# Side-chain chemistry at a minibinder interface with an MmcQ family protein

This site on an MmcQ family protein poses a mixed chemical problem. It is built mostly from loops, where aromatic rings and methionines lie among lysines and exposed peptide groups. A binder must cover the nonpolar surface while satisfying polar groups that would otherwise bond to water. All structures and binding outcomes described here were computed, not measured.

Target sequence: MLTKKELIDYIDETYNLSPEYIFKKFPDYCVFRHQKSKKWFGVLMSVPEEKIYDDASDHRIIDILDLKVDPELGGILRGKEGYFPAYHMNKEHWISVDLRKIEKLDELAGLIDGSFKSTQ

Starting 71-residue minibinder: MKLIEIVEKLPKSKKKSEKVQKALIELAKKDGNELFALAMEDISAEKALRIFAQEMGDDPKIIEEVKKILQ

Predicted starting complex, target first:
């Protein structure tokens, strides 16, 4: 299970970027964006599990990460466990990832890099 | 022509138009970018227009919609 802290630390170490908490309505949501262009390449949200899964009954808060993806790749990813149509972002160009379904950061590193490079 | 280039050439009255800002927020919502639309509500019209052009201005579909808004 990949933690929110591990993800934030990876992005800081790799891209020298810190999360920005810009939403008054959702103070625990954050964006990862380029320093110069200000384009978003990631959105990290803590959401009730029942907002994502129909049969969740525990009222657990889960961490999901939205990443920008090319539509063809997004279509492939939605067939994998833990990947689903983007929550609160454009579903053609973004994918959501349930961090609990990711065992190692290496599984996401390529997708994060793809999002970062396509938004520069 | 990139959308940011079109926006930079607009008259000041268009750049500061709250009517244009509102239309761009609705376009972002229609395109499924709900969090981006929310972020645009809290800033000035001119800043929202520029940020919209930078964030969404590479999609030809979006460029055509914005051109209609700016007419």
């Amino acid at each position: 299970m990949l933690t929110k802290k591990e993800l934030i630390d990876y992005i800081d170490e790799t891209y020298n970027l810190s999360p920005e908490y810009i939403f008054k309505k959702f103070p625990d949501y954050c964006v990862f964006r380029h320093q110069k262009s200000k384009k978003w390449f990631g959105v990290l949200m803590s959401v009730p599990e029942e907002k994502i899964y129909d049969d969740a009954s525990d009222h657990r808060i889960i961490d999901i990460l939205d990443l920008k993806v090319d539509p063809e790749l997004g279509g492939i990813l939605r067939g994998k466990e833990g990947y689903f149509p983007a929550y609160h972002m454009n579903k053609e160009h973004w994918i959501s990832v349930d961090l609990r379904k990711i065992e190692k950061l290496d599984e996401l590193a390529g997708l994060i890099d793809g999002s970062f490079k396509s938004t520069q | 022509m990139k959308l940011i280039e079109i926006v930079e050439k607009l008259p000041k009255s268009k750049k500061k138009s709250e009517k244009v800002q509102k239309a761009l927020i609705e376009l972002a919502k229609k395109d499924g970018n709900e969090l981006f639309a929310l972020a645009m509500e809290d800033i000035s019209a001119e800043k929202a227009l520029r940020i919209f052009a930078q964030e969404m201005g590479d999609d030809p579909k979006i460029i055509e919609e914005v051109k209609k808004i700016l007419q």

Each trial mutated the current lead, initially the starting design. Residues belong to the binder unless assigned to the target.

## 1. G32V

The loop residue G32 formed a backbone-to-backbone hydrogen bond with target N90. The predicted binding call for G32V was a large loss. No reliable pose emerged; the loop may need a conformation that glycine adopts more readily than valine.

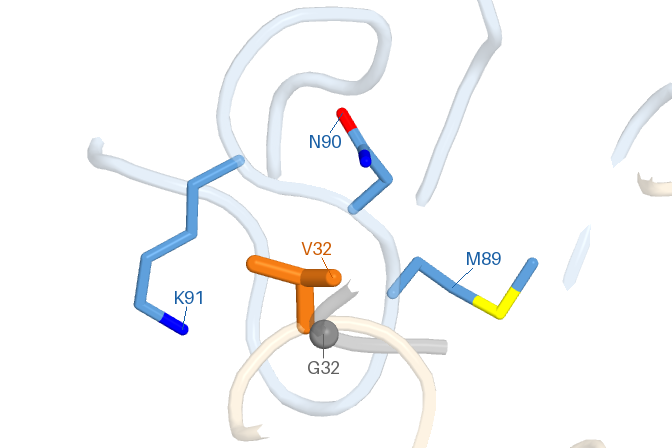
G32V, with the old residue in gray, the new in orange, and target M89, N90 and K91 in blue. The close-ups each come from a single predicted structure, whose polar contacts are dashed; the description keeps to bonds found in a majority of the models.

## 2. N33L

In the same loop, N33 rested against target N90 and hydrogen-bonded to its backbone. With N33L in place, the binder was predicted to fall far below the current lead. It could not be placed confidently, perhaps because the loop depends on asparagine's polar amide.

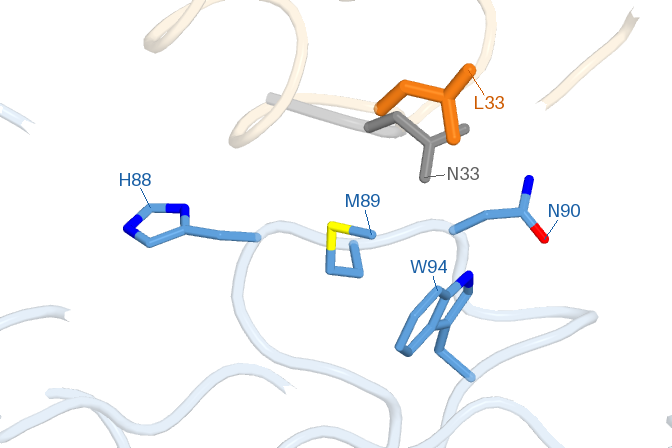
N33L beside target H88, M89, N90 and W94.

## 3. A39L+E55R

A39, in helix 4, touched target W40, while E55, in helix 5, lay against target K39 and bonded to the backbone of target K39 and W40. As a result of A39L+E55R, computed affinity decreased sharply. No convincing complex formed. Crowding and charge reversal were both plausible causes, and the trial could not separate them.

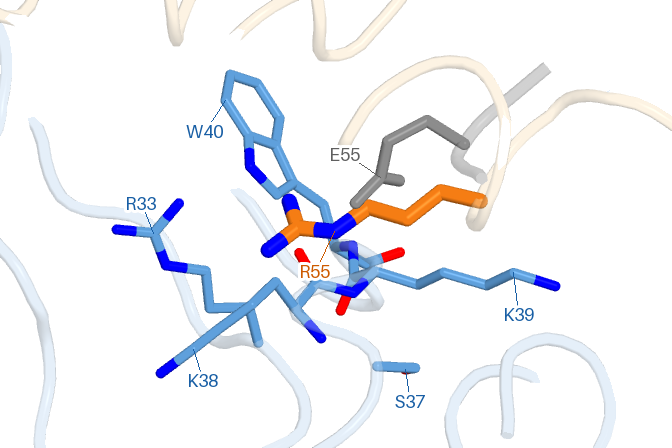
E55R, with the variant superimposed on the earlier design's pose, near target R33, S37, K38, K39 and W40.

## 4. D31E

D31, in helix 3, hydrogen-bonded to target N90 through its backbone and side chain. For D31E, predicted binding was up, and the variant became the current lead. Glutamate kept only the backbone bond, so the contacts did not explain the gain.

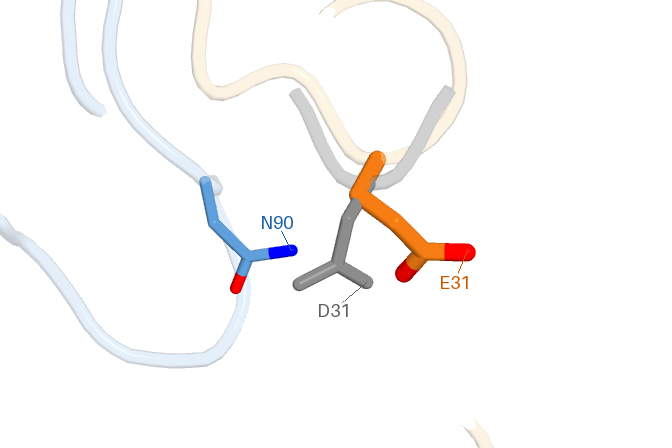
D31E beside target N90.

## 5. F36L+E55Q

In the current lead, F36 of helix 4 contacted target W40 and M89, while E55 touched target K39 and W40 and bonded to the latter's backbone. Per the model, F36L+E55Q probably enhanced recognition of the target, and both mutations were carried forward.

L36 touched only target W40. Q55 kept glutamate's contacts and added a hydrogen bond to the backbone of target K38. Elsewhere, A39 reached target F23 and Q54 reached target K38. This trial alone could credit neither mutation.

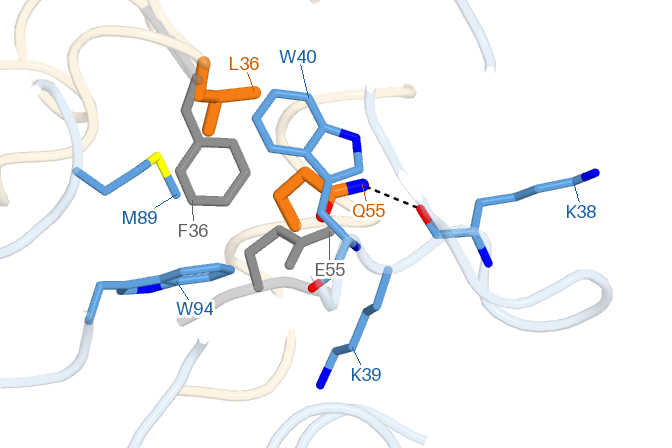
F36L+E55Q among target K38, K39, W40, M89 and W94.

## 6. Q55E

Q55 bonded to the backbone of target K38 and W40. After Q55E, the binder was expected to bind more loosely. The bond to target K38 vanished, although I51 gained contact with target W40. Because L36 remained, this trial isolated glutamine's advantage. Its amide can donate a hydrogen bond to a backbone carbonyl, which a charged carboxylate cannot, and this probably mattered.

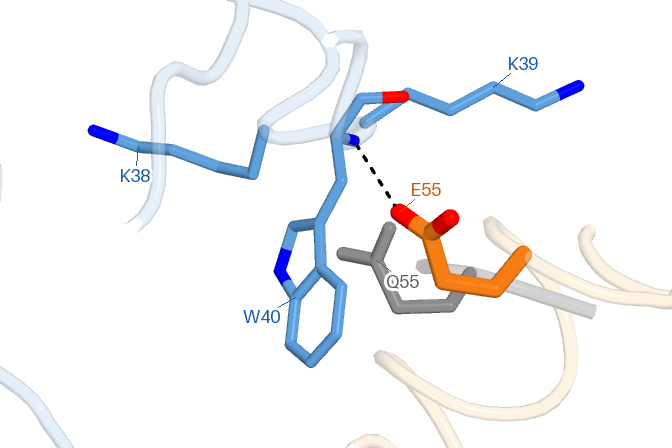
Q55E beside target K38, K39 and W40.

## 7. E34P

E34, in helix 4, lay against target H88 and engaged it through backbone-to-backbone and side-chain hydrogen bonds. The modelled call for E34P was a large loss of binding. Proline still touched the histidine but no longer bonded to it, presumably because it has neither a backbone NH nor a polar side chain.

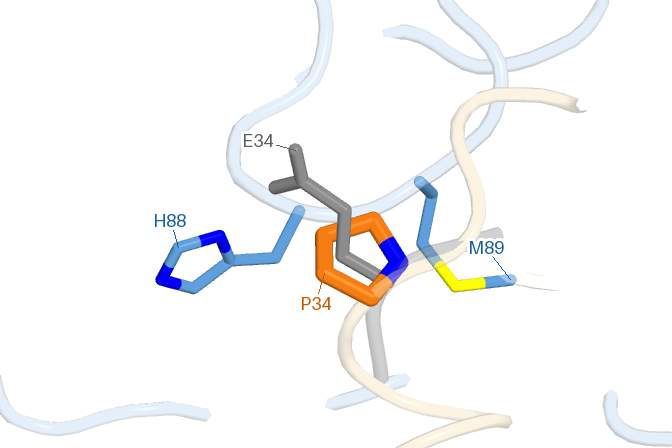
E34P beside target H88 and M89.

## 8. Q55Y

Besides bonding to the target backbone, Q55 lay against target K39 and W40. With Q55Y in place, the modelled binder greatly underperformed the current lead. Tyrosine contacted target W40, M89 and W94, hydrogen-bonding to the last, and L38 reached target K25. These additions apparently could not replace the lost bonds to the target backbone.

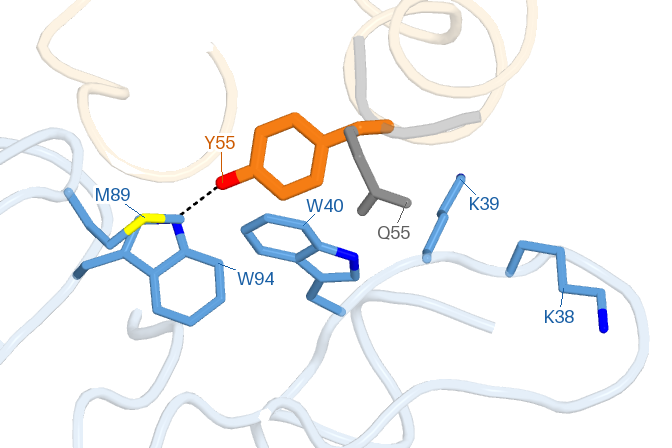
Q55Y among target K38, K39, W40, M89 and W94.

## 9. Q55I

Q55I put a branched hydrocarbon in place of the amide that bridged the backbone of target K38 and W40. As a result, predicted affinity decreased steeply. Isoleucine still touched target K39 and W40, but without hydrogen bonds, the likely deficit. Elsewhere, G32 gained a backbone bond to target M89, I51 met target W40, and L35 left target V43.

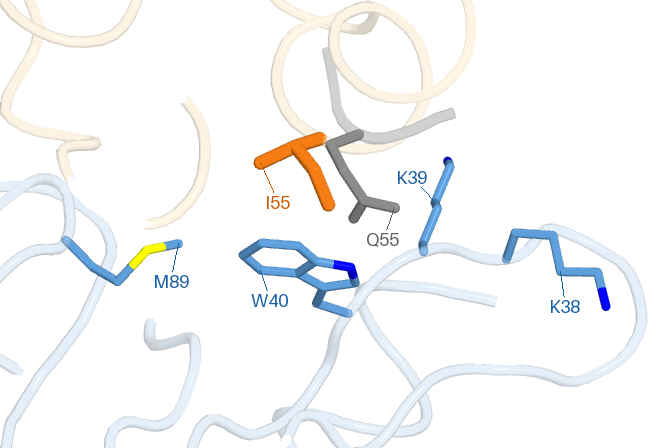
Q55I near target K38, K39, W40 and M89.

## 10. Q54W

Q54, in helix 5, leaned on target K38. For Q54W, computed binding was essentially flat, and glutamine was retained. Tryptophan touched the same lysine, suggesting room for a large ring but little reward for it.

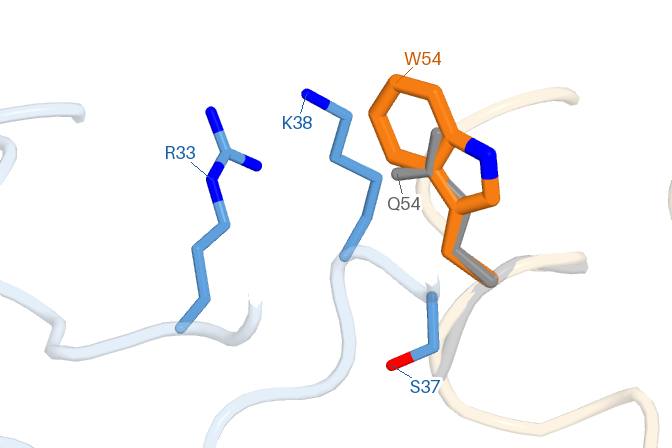
Q54W near target R33, S37 and K38.

## 11. D42E

D42, in helix 4, touched only target K24. Per the model, D42E probably enhanced recognition, and it joined the current lead. E42 contacted target F23 and K24, bonded through its own backbone to target K24, and hydrogen-bonded to the backbone of target K24 and K25. L38 also met target K25. The extra methylene likely brought the carboxylate within reach of this lysine-bearing loop's NH groups.

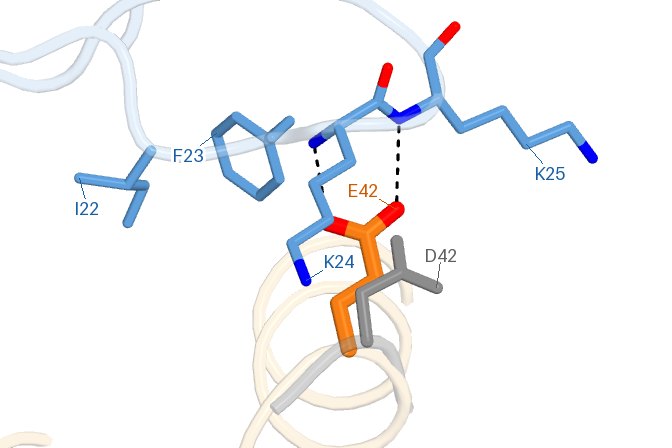
D42E beside target I22, F23, K24 and K25.

## 12. E42K

E42K reversed the charge of the side chain bonded to the backbone of target K24 and K25. After this mutation, the binder was predicted to bind more loosely. Lysine made no lasting target contact, plausibly because it cannot accept those bonds and is repelled by the target's lysines.

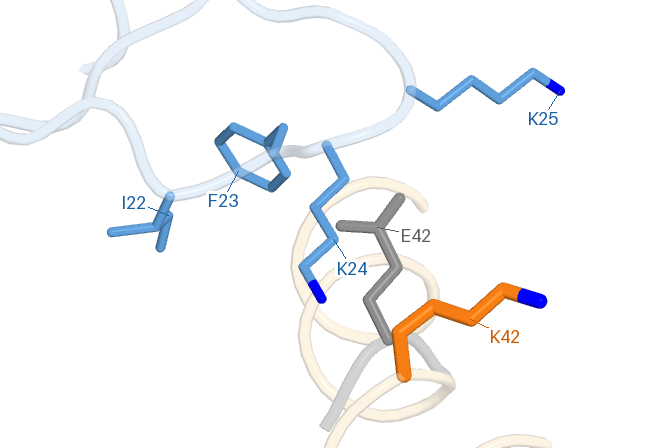
E42K beside target I22, F23, K24 and K25.

## 13. Q54W with E42 present

Q54 still rested against target K38. The predicted binding call for Q54W was no appreciable change, and the current lead stood. W54 kept that contact and bonded through its backbone to target K39, while N33 traded contact with target M89 for a bond to the backbone of target N90. These changes seemed minor or offsetting.

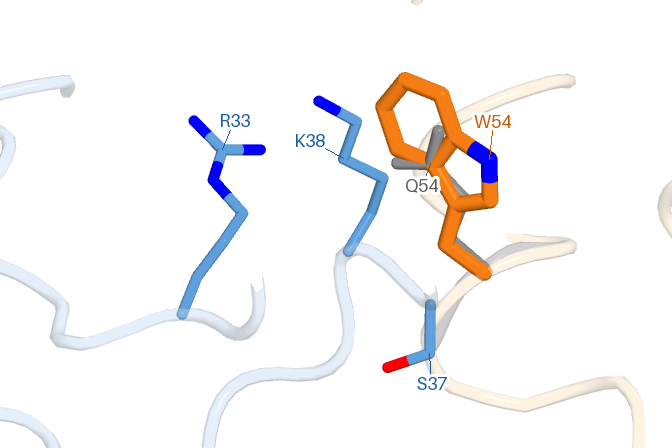
Q54W near target R33, S37 and K38.

## 14. E42W

E42 lay against target F23 and K24 while bonding to their loop's backbone. With E42W in place, the binder was predicted to underperform the current lead by a wide margin. Only contact with target K24 survived, suggesting that aromatic bulk was no substitute for a well-placed acceptor.

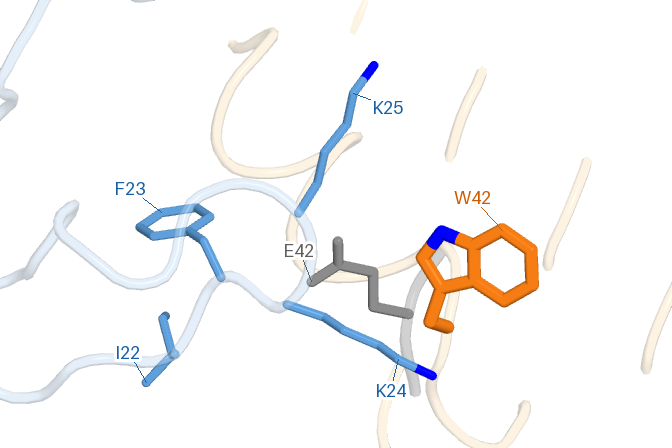
E42W beside target I22, F23, K24 and K25.

## 15. L35V+D58A

L35, in helix 4, sat among target F23, Y29, V43, M45, H88 and M89, sharing a backbone bond with the histidine. The loop residue D58 formed a salt bridge with target K39. As a result of L35V+D58A, computed affinity decreased.

Valine kept the backbone bond and gained target W40 but lost target Y29 and M45, while A58 merely grazed target K39. I51 met target W40, and L38 left target K25. Shallower packing, the missing salt bridge, or both could have been responsible.

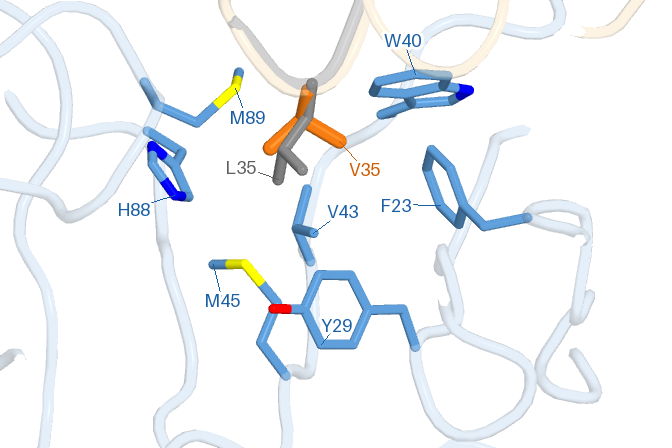
L35V among target F23, Y29, W40, V43, M45, H88 and M89.

## 16. L35V+Q55Y

L35 occupied the target's hydrophobic cluster, and Q55 held the backbone of target K38 and W40. For L35V+Q55Y, predicted binding was sharply down. No dependable pose was available to interpret. Q55Y alone had fared very poorly in an earlier lead, so valine's share remained uncertain.

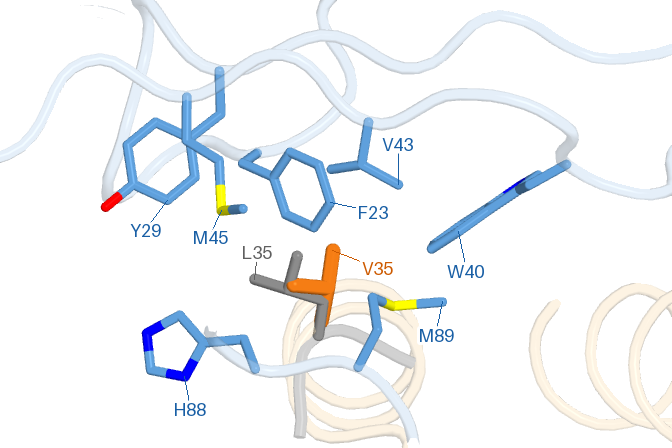
L35V with target F23, Y29, W40, V43, M45, H88 and M89.

## 17. Q55V

Q55V put a short, nonpolar side chain where glutamine engaged target K38, K39 and W40. After this mutation, the binder was expected to bind more loosely, and glutamine stayed. Valine touched only target W40, again implicating the lost backbone bonds. Meanwhile, N33 shifted from target M89 to target N90, Q54 bonded to target R33, and L35 lost target V43 and M89. The contacts did not clearly explain why valine cost less than isoleucine.

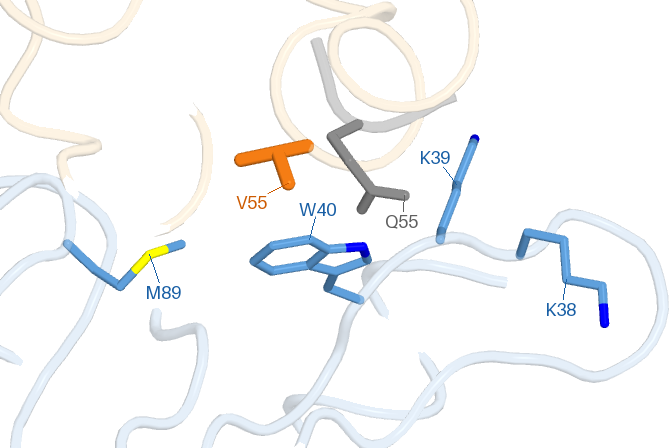
Q55V near target K38, K39, W40 and M89.

## The final design and what the target favors

The best design carried D31E+F36L+D42E+E55Q. It was predicted to bind far better than the start, with a confidently modelled interface.

Final sequence: MKLIEIVEKLPKSKKKSEKVQKALIELAKKEGNELLALAMEEISAEKALRIFAQQMGDDPKIIEEVKKILQ

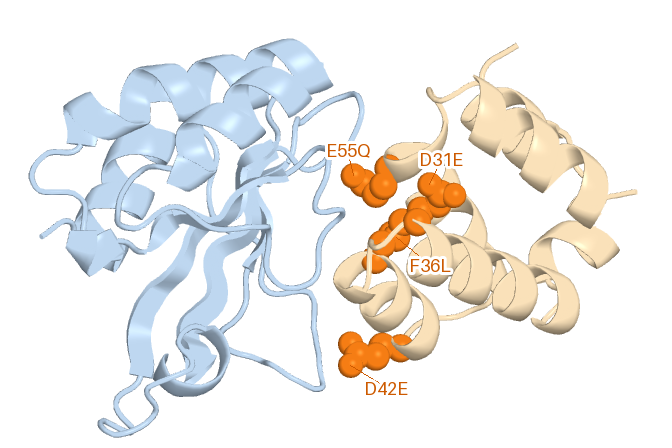
The final complex, with the target in pale blue, the binder in pale orange, and side chains differing from the start as orange spheres.

The predictions favored a nonpolar center bordered by hydrogen bonds to the target's backbone. At the center, L35 reached the cluster around target Y29, V43 and M45, L36 covered target W40, and L38 and A39 met target F23, although none was tested alone. At the borders, the clearest preferences were glutamine at 55, for the backbone of target K38 and W40, and glutamate at 42, for that of target K24 and K25. E31, G32, N33 and E34 suited the target loop from H88 to N90, D58 paired with target K39, and position 54 tolerated either glutamine or tryptophan.

The predictions disfavored valine at 32, leucine at 33 and proline at 34, as well as a shorter acid, a positive charge or a bulky ring at 42, and acidic, aliphatic or aromatic replacements at 55. Wherever hydrophobic surface replaced a hydrogen bond to the target's backbone, predicted binding suffered.